The binder covers a surface of a DUF721 domain-containing protein from Bacteroidota, made mostly of strands and bordered by helices. Hydrophobic side chains there lie among charged ones, many of them lysines.

Target sequence: MYKKKNPHPASIRKSEATPLGQVINEMFDAYHLNRKVDQTQVVNLWPKIMGKAIASRTKGVFMKDSKLFVTVESSALKQELHMSKERIIYLFREELGKEVVKEIVLL

Starting binder, 72 residues: SDAAARARLRERYRAARRVAEERGLMGNPDLRQYAEAGPDLLEGDDDDEEVSVPNLSQLVARFEELVREALQ

Modelled complex:
């Protein structure tokens, strides 16, 4: 079984001048860009997925890693969203065609 | 700077959390949610700007307010 700790020269940052090191760095840069794009899409989709009523009562929405942090002013809305977390994650997956949100944190 | 601001927010969060724990306030679900979020947002590998300083500042201030209210 191939282990995740690949002995690729990419773990050696000082090899940036080599073709392999340059390829590995470009892959990491593309991964970070794709993650940021996906996270931005989730935040922008919050009103579409949840509807205007919920979006207007949401103080803030942001991503860190695969966690979607949502701040709301109402304890009742927080509880309602808490009961719907699994459905919300599913709706984002269906809309984006891939799993970007793995967890929702209600604050 | 952002690094200094994040360090100050981390210390404020830790202080508020300590008060809440010492005073037995973690039965309050609102406080517990903030305490559980803090390590991810303030203690982990912070790739510099993934979460903005304004967003972090708002969360820490709200946590501090909730602790103060629970002490009343």
């Amino acid at each position: 079984m191939y282990k995740k700790k690949n002995p690729h020269p990419a773990s050696i940052r000082k090899s940036e001048a080599t073709p392999l090191g340059q390829v590995i760095n470009e892959m990491f840069d593309a991964y970070h860009l794709n993650r940021k794009v996906d996270q931005t899409q989730v935040v922008n989709l919050w009103p579409k997925i949840m509807g205007k009523a919920i979006a207007s009562r949401t103080k803030g929405v942001f991503m860190k890693d695969s966690k979607l942090f949502v701040t709301v002013e109402s304890s009742a809305l927080k509880q309602e969203l808490h009961m719907s977390k699994e459905r919300i994650i599913y709706l984002f997956r269906e809309e984006l065609g891939k799993e970007v949100v793995k967890e929702i944190v209600l604050l | 700077s952002d690094a200094a601001a994040r360090a100050r927010l981390r210390e404020r969060y830790r202080a508020a959390r300590r008060v809440a724990e010492e005073r037995g306030l973690m039965g309050n679900p609102d406080l517990r949610q903030y305490a559980e979020a803090g390590p991810d947002l303030l203690e982990g590998d912070d790739d510099d700007e993934e979460v903005s300083v304004p967003n972090l500042s708002q969360l820490v201030a709200r946590f501090e307010e909730l602790v103060r209210e629970a002490l009343q």

All structures and effects on binding here come from evaluating modelled interfaces, not from measurement. Each mutant is made from and compared with the baseline, the best design so far.

## Mutant 1

The replacements are D to W at position 40, in binder helix 2, and V to G at loop position 51. D40 forms a salt bridge with target K67, and V51 rests against target F62 and K64. Predicted affinity is much lower, and no reliable binding pose emerges. Added bulk, lost packing or both could be responsible.

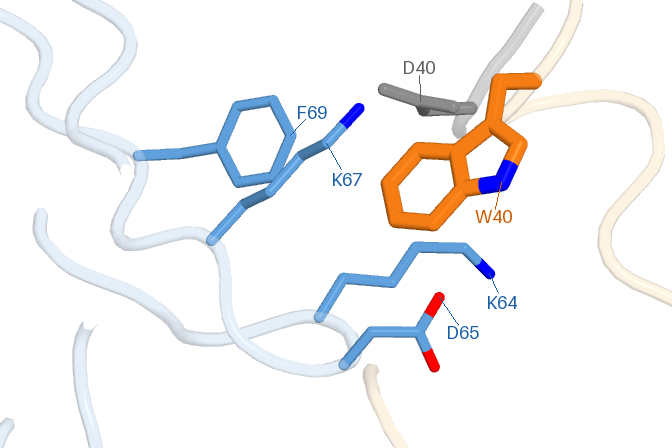
D to W at position 40 near target K64, D65, K67 and F69, with the old side chain gray, the new one orange and target residues blue. Only one of the repeated predictions is pictured each time, with dashes for its possible hydrogen bonds; the text counts only contacts that most of the models share.

## Mutant 2

Y to I at position 34 (helix 2) accompanies L to G at position 59 (helix 3). Both original residues touch target L107, and binder L59 also meets target F62. The calculation strongly disfavors the pair and leaves the pose uncertain. Glycine removes a hydrophobic side chain and tends to destabilize helices, though its share of the loss is unknown.

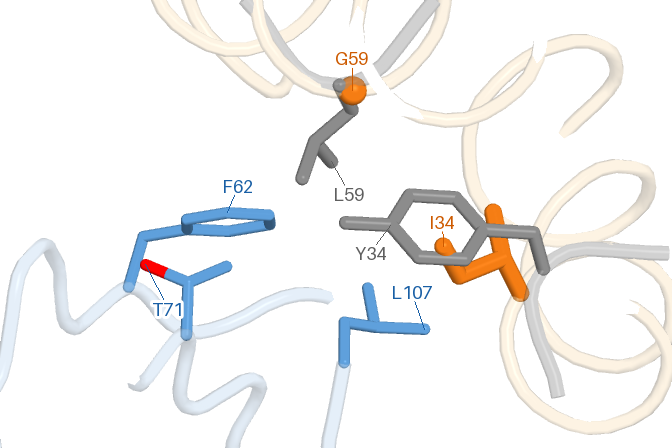
Y to I at 34 and L to G at 59, overlaid on the baseline pose, with target F62, T71 and L107.

## Mutant 3

Helix 2 receives D to Y at position 30 and A to P at position 37. D30 pairs with target K78, while A37 lies against target L107. This mutant scores far below the baseline, without a dependable pose. Tyrosine cannot form the salt bridge, and proline may distort the helix.

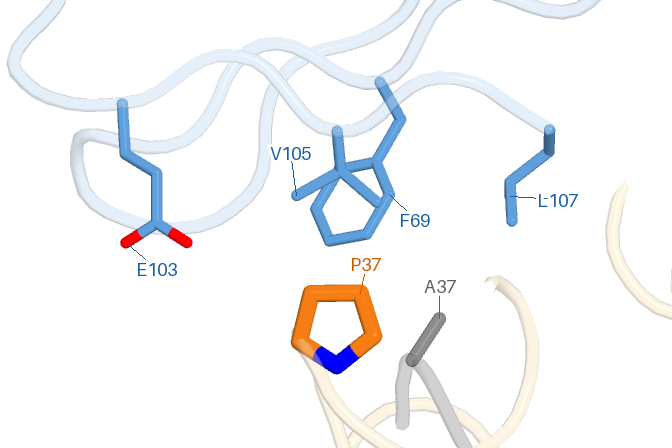
A to P at 37, overlaid on the baseline pose, with target F69, V105 and L107.

## Mutant 4

D to Y at position 30, the partner of target K78, now comes with E to D at loop position 50. E50 hydrogen-bonds to target Q39 and the D65 backbone, and forms a salt bridge with target K64. Predicted binding is sharply reduced, and the pose is unresolved. Suspicion falls on the recurring tyrosine, but the shorter acid may also miss its partners.

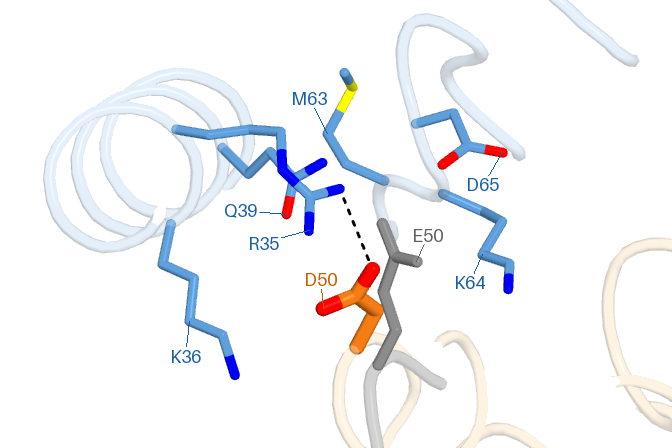
E to D at 50, with target R35, Q39, K64 and D65.

## Mutant 5

D to S at position 40 alters the residue paired with target K67. Predicted affinity is higher, making this the baseline. S40 only grazes target K64, while binder E50 gains a salt bridge to target R35. Perhaps the short aspartate's ion pair is worth less than this new one.

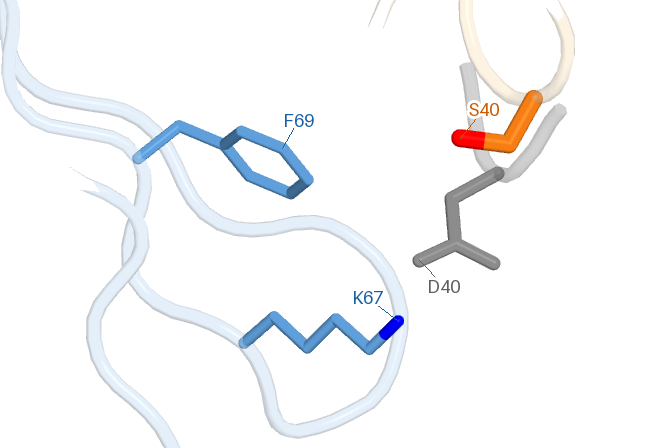
D to S at 40, with target K67 and F69.

## Mutant 6

This mutant combines Y to F at position 34, against target L107, with V to F at position 51, against target F62 and K64. Together they are predicted to diminish binding greatly, and no convincing pose remains. The added ring may crowd the loop, or the lost hydroxyl may matter.

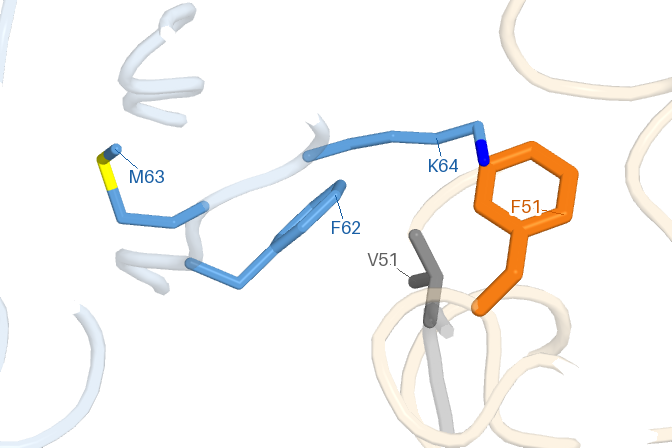
V to F at 51, with target F62, M63 and K64.

## Mutant 7

Q to T at position 33, in helix 2, replaces a residue hydrogen-bonded to target K78. The calculation favors it, and it is carried forward. T33 brushes target V105, L106 and L107, while binder A37 loses its packing against L107. A compact, partly nonpolar side chain may suit this hydrophobic edge, although such light contacts explain little.

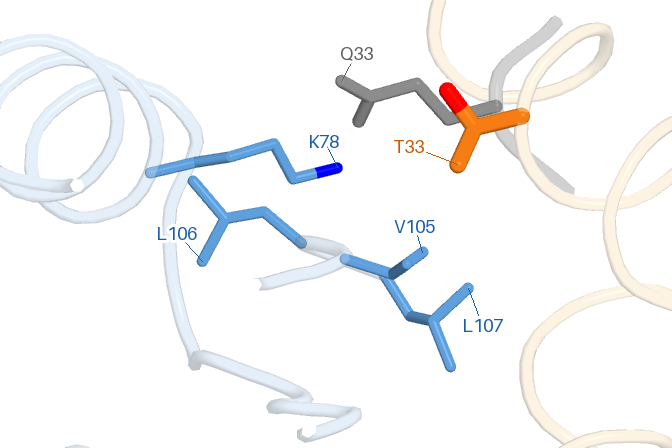
Q to T at 33, with target K78, V105, L106 and L107.

## Mutant 8

D to E at position 30 lengthens the acid paired with target K78. Predicted affinity is far lower. The salt bridge survives, but the binder shifts. Its S40 gains a backbone hydrogen bond to target K64, while E50 loses its contacts with target Q39 and K64. One extra methylene apparently moves the binder enough to disturb the loop.

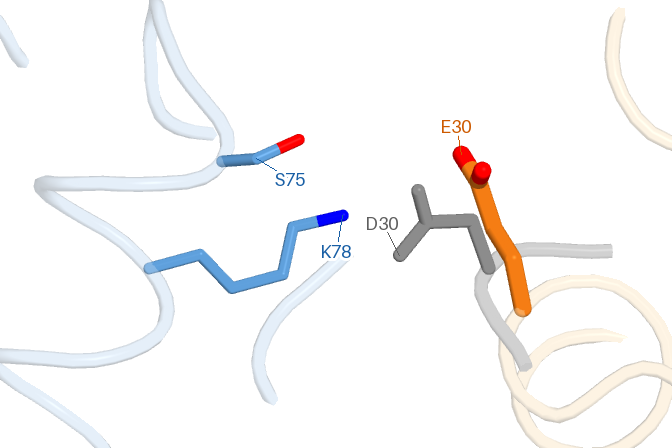
D to E at 30, with target S75 and K78.

## Mutant 9

The replacement is Q to L at position 58, in helix 3, where glutamine lightly touches target K59 and T71. It scores well below the baseline. L58 packs against both, but the pose moves, bringing binder R62 near the like charge of target K78 and breaking binder E50's hydrogen bond to target Q39. The local gain seems to cost more elsewhere.

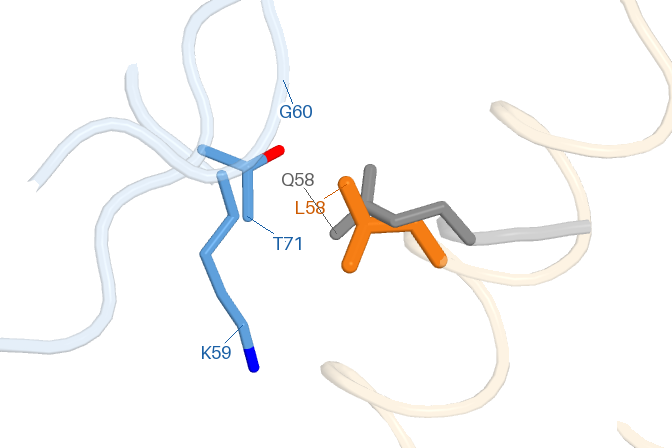
Q to L at 58, with target K59, G60 and T71.

## Mutant 10

L to M at position 41, in helix 2, joins Q to G at position 58. L41 nestles against target F62, K64 and F69, and Q58 skims target K59 and T71. Predicted binding is greatly reduced, with no trustworthy pose. Methionine may fit less snugly, or glycine may loosen helix 3.

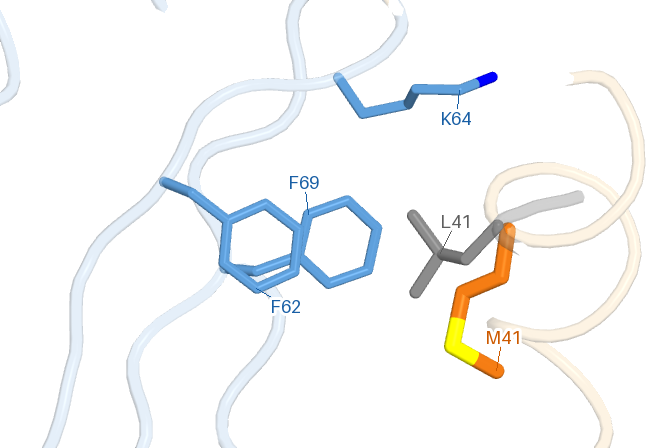
L to M at 41, with target F62, K64 and F69.

## Mutant 11

S to E at position 40 changes a residue in faint contact with target K64. It is predicted to boost binding and becomes the baseline. E40 packs along target K64 and K67 and forms a salt bridge with K67, despite the nearby negative charge of target D65. Glutamate's length probably allows packing that the original aspartate lacks.

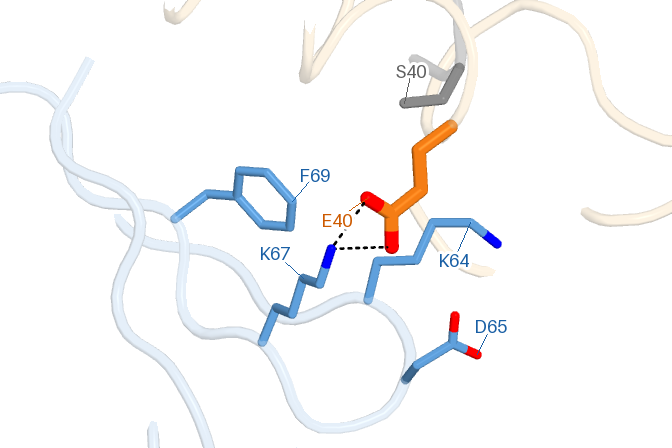
S to E at 40, with target K64, D65, K67 and F69.

## Mutant 12

E to R at position 50 reverses the charge of a residue engaging target R35, Q39, K64 and D65. Predicted affinity is lower. R50 finds no lasting contact, plausibly repelled by the basic residues. Binder D48 and E49 form salt bridges with target K36 and R35, respectively, which may cushion the loss.

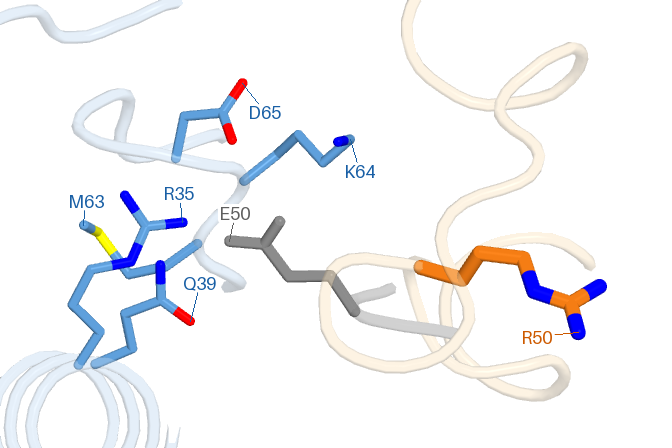
E to R at 50, with target R35, Q39, K64 and D65.

## Mutant 13

L to V at position 41 shortens the side chain lying against target F62, K64 and F69. Predicted binding is essentially unchanged, so the baseline keeps leucine. V41 retains both aromatic contacts, though neither it nor binder E40 now packs against K64. The two rings appear to be what matters.

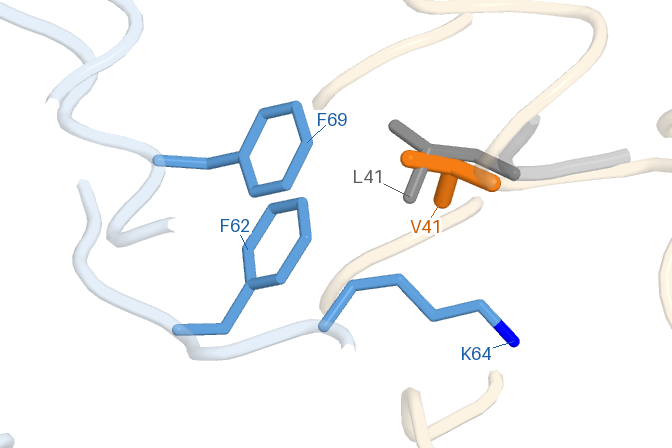
L to V at 41, with target F62, K64 and F69.

## Mutant 14

Next comes L to T at position 41, again against target F62, K64 and F69. The calculation heavily disfavors it. T41 still touches both rings, but binder E40 and V51 lose packing on K64, and other contacts rearrange. Threonine resembles valine in shape, so the likely cost is a hydroxyl in a hydrophobic site.

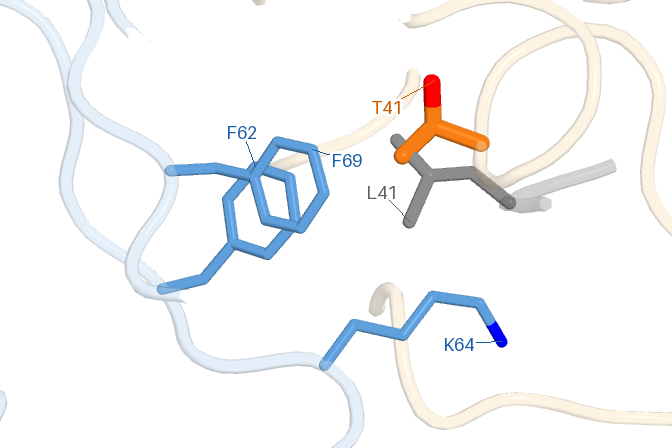
L to T at 41, with target F62, K64 and F69.

## Mutant 15

E to L at position 50 puts a hydrocarbon in place of the acid bridging target R35 and K64. Predicted binding is much reduced. L50 makes no stable contact, and binder E49 gains only a backbone hydrogen bond to K64. Lacking the salt bridges that neighboring acids supply in the arginine mutant may explain the larger drop.

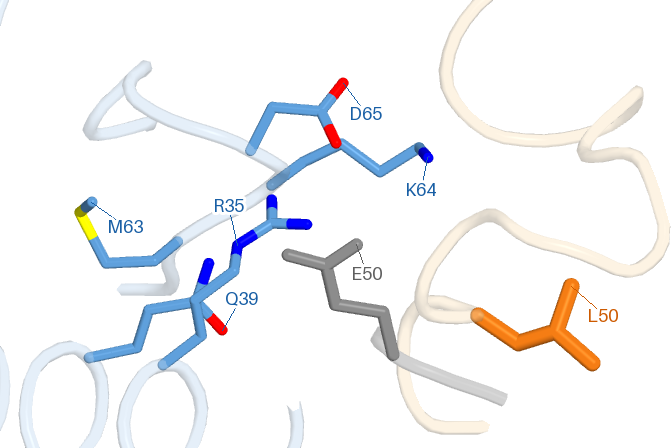
E to L at 50, with target R35, Q39, K64 and D65.

## Mutant 16

The replacements are V to T at position 19, in helix 1, and E to T at loop position 49. Neither original residue touches the target consistently. The mutant scores above the baseline and takes its place. The threonines make no steady contacts either, but binder D30 gains a hydrogen bond to target S75, and binder T33 and L59 pack against target L107 and F62, respectively. The effect seems indirect and cannot be assigned to either replacement.

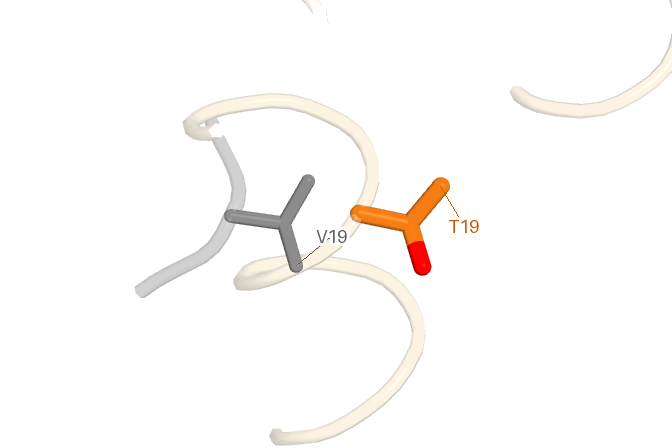
V to T at 19, with no target residue near enough to draw.

## Mutant 17

E to W at position 40 replaces the acid that lies along target K64 and pairs with target K67. Predicted affinity falls steeply. W40 packs against target K64, D65, K67 and F69 and adds a backbone hydrogen bond to K64. However, its salt bridge is gone, as is binder E50's to K64, so the bulky ring probably disrupts more than it contributes.

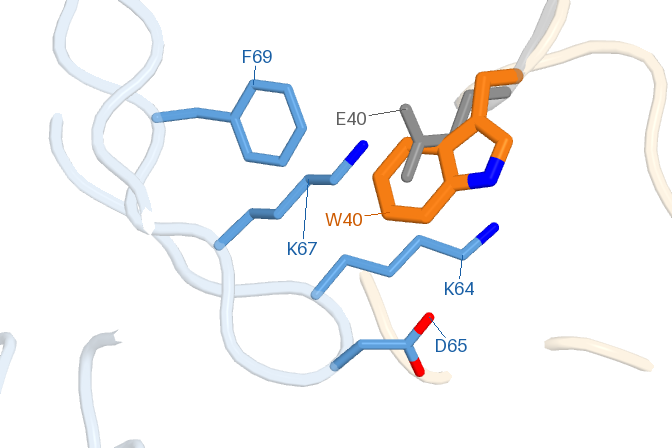
E to W at 40, with target K64, D65, K67 and F69.

## What the target wants

The best design is mutant 16, with predicted affinity far above the start and a confidently modelled interface. It carries V to T at 19, Q to T at 33, D to E at 40 and E to T at 49.

Final sequence: SDAAARARLRERYRAARRTAEERGLMGNPDLRTYAEAGPELLEGDDDDTEVSVPNLSQLVARFEELVREALQ

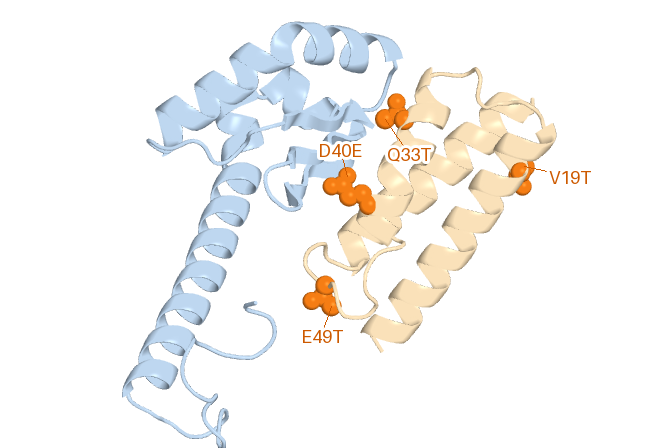
The final complex, with the target pale blue, the binder pale orange and side chains that differ from the start as orange spheres.

The predictions favor a hydrophobic center ringed by well-placed acids. Binder position 41 needs a nonpolar side chain, leucine or valine, against target F62 and F69. Binder Y34, V51 and L59 extend the packing over target F62 and L107, though none is tested alone, and threonine at 33 is favored over glutamine.

Around that center, the calculation prefers aspartate at binder position 30 for target K78, glutamate at 40 for target K67, and glutamate at 50 for target R35, Q39 and K64. It argues against a longer acid at 30, tryptophan at 40, threonine at 41, arginine or leucine at 50, and leucine at 58. Extra packing appears to help only when the binder's pose and its loop contacts survive.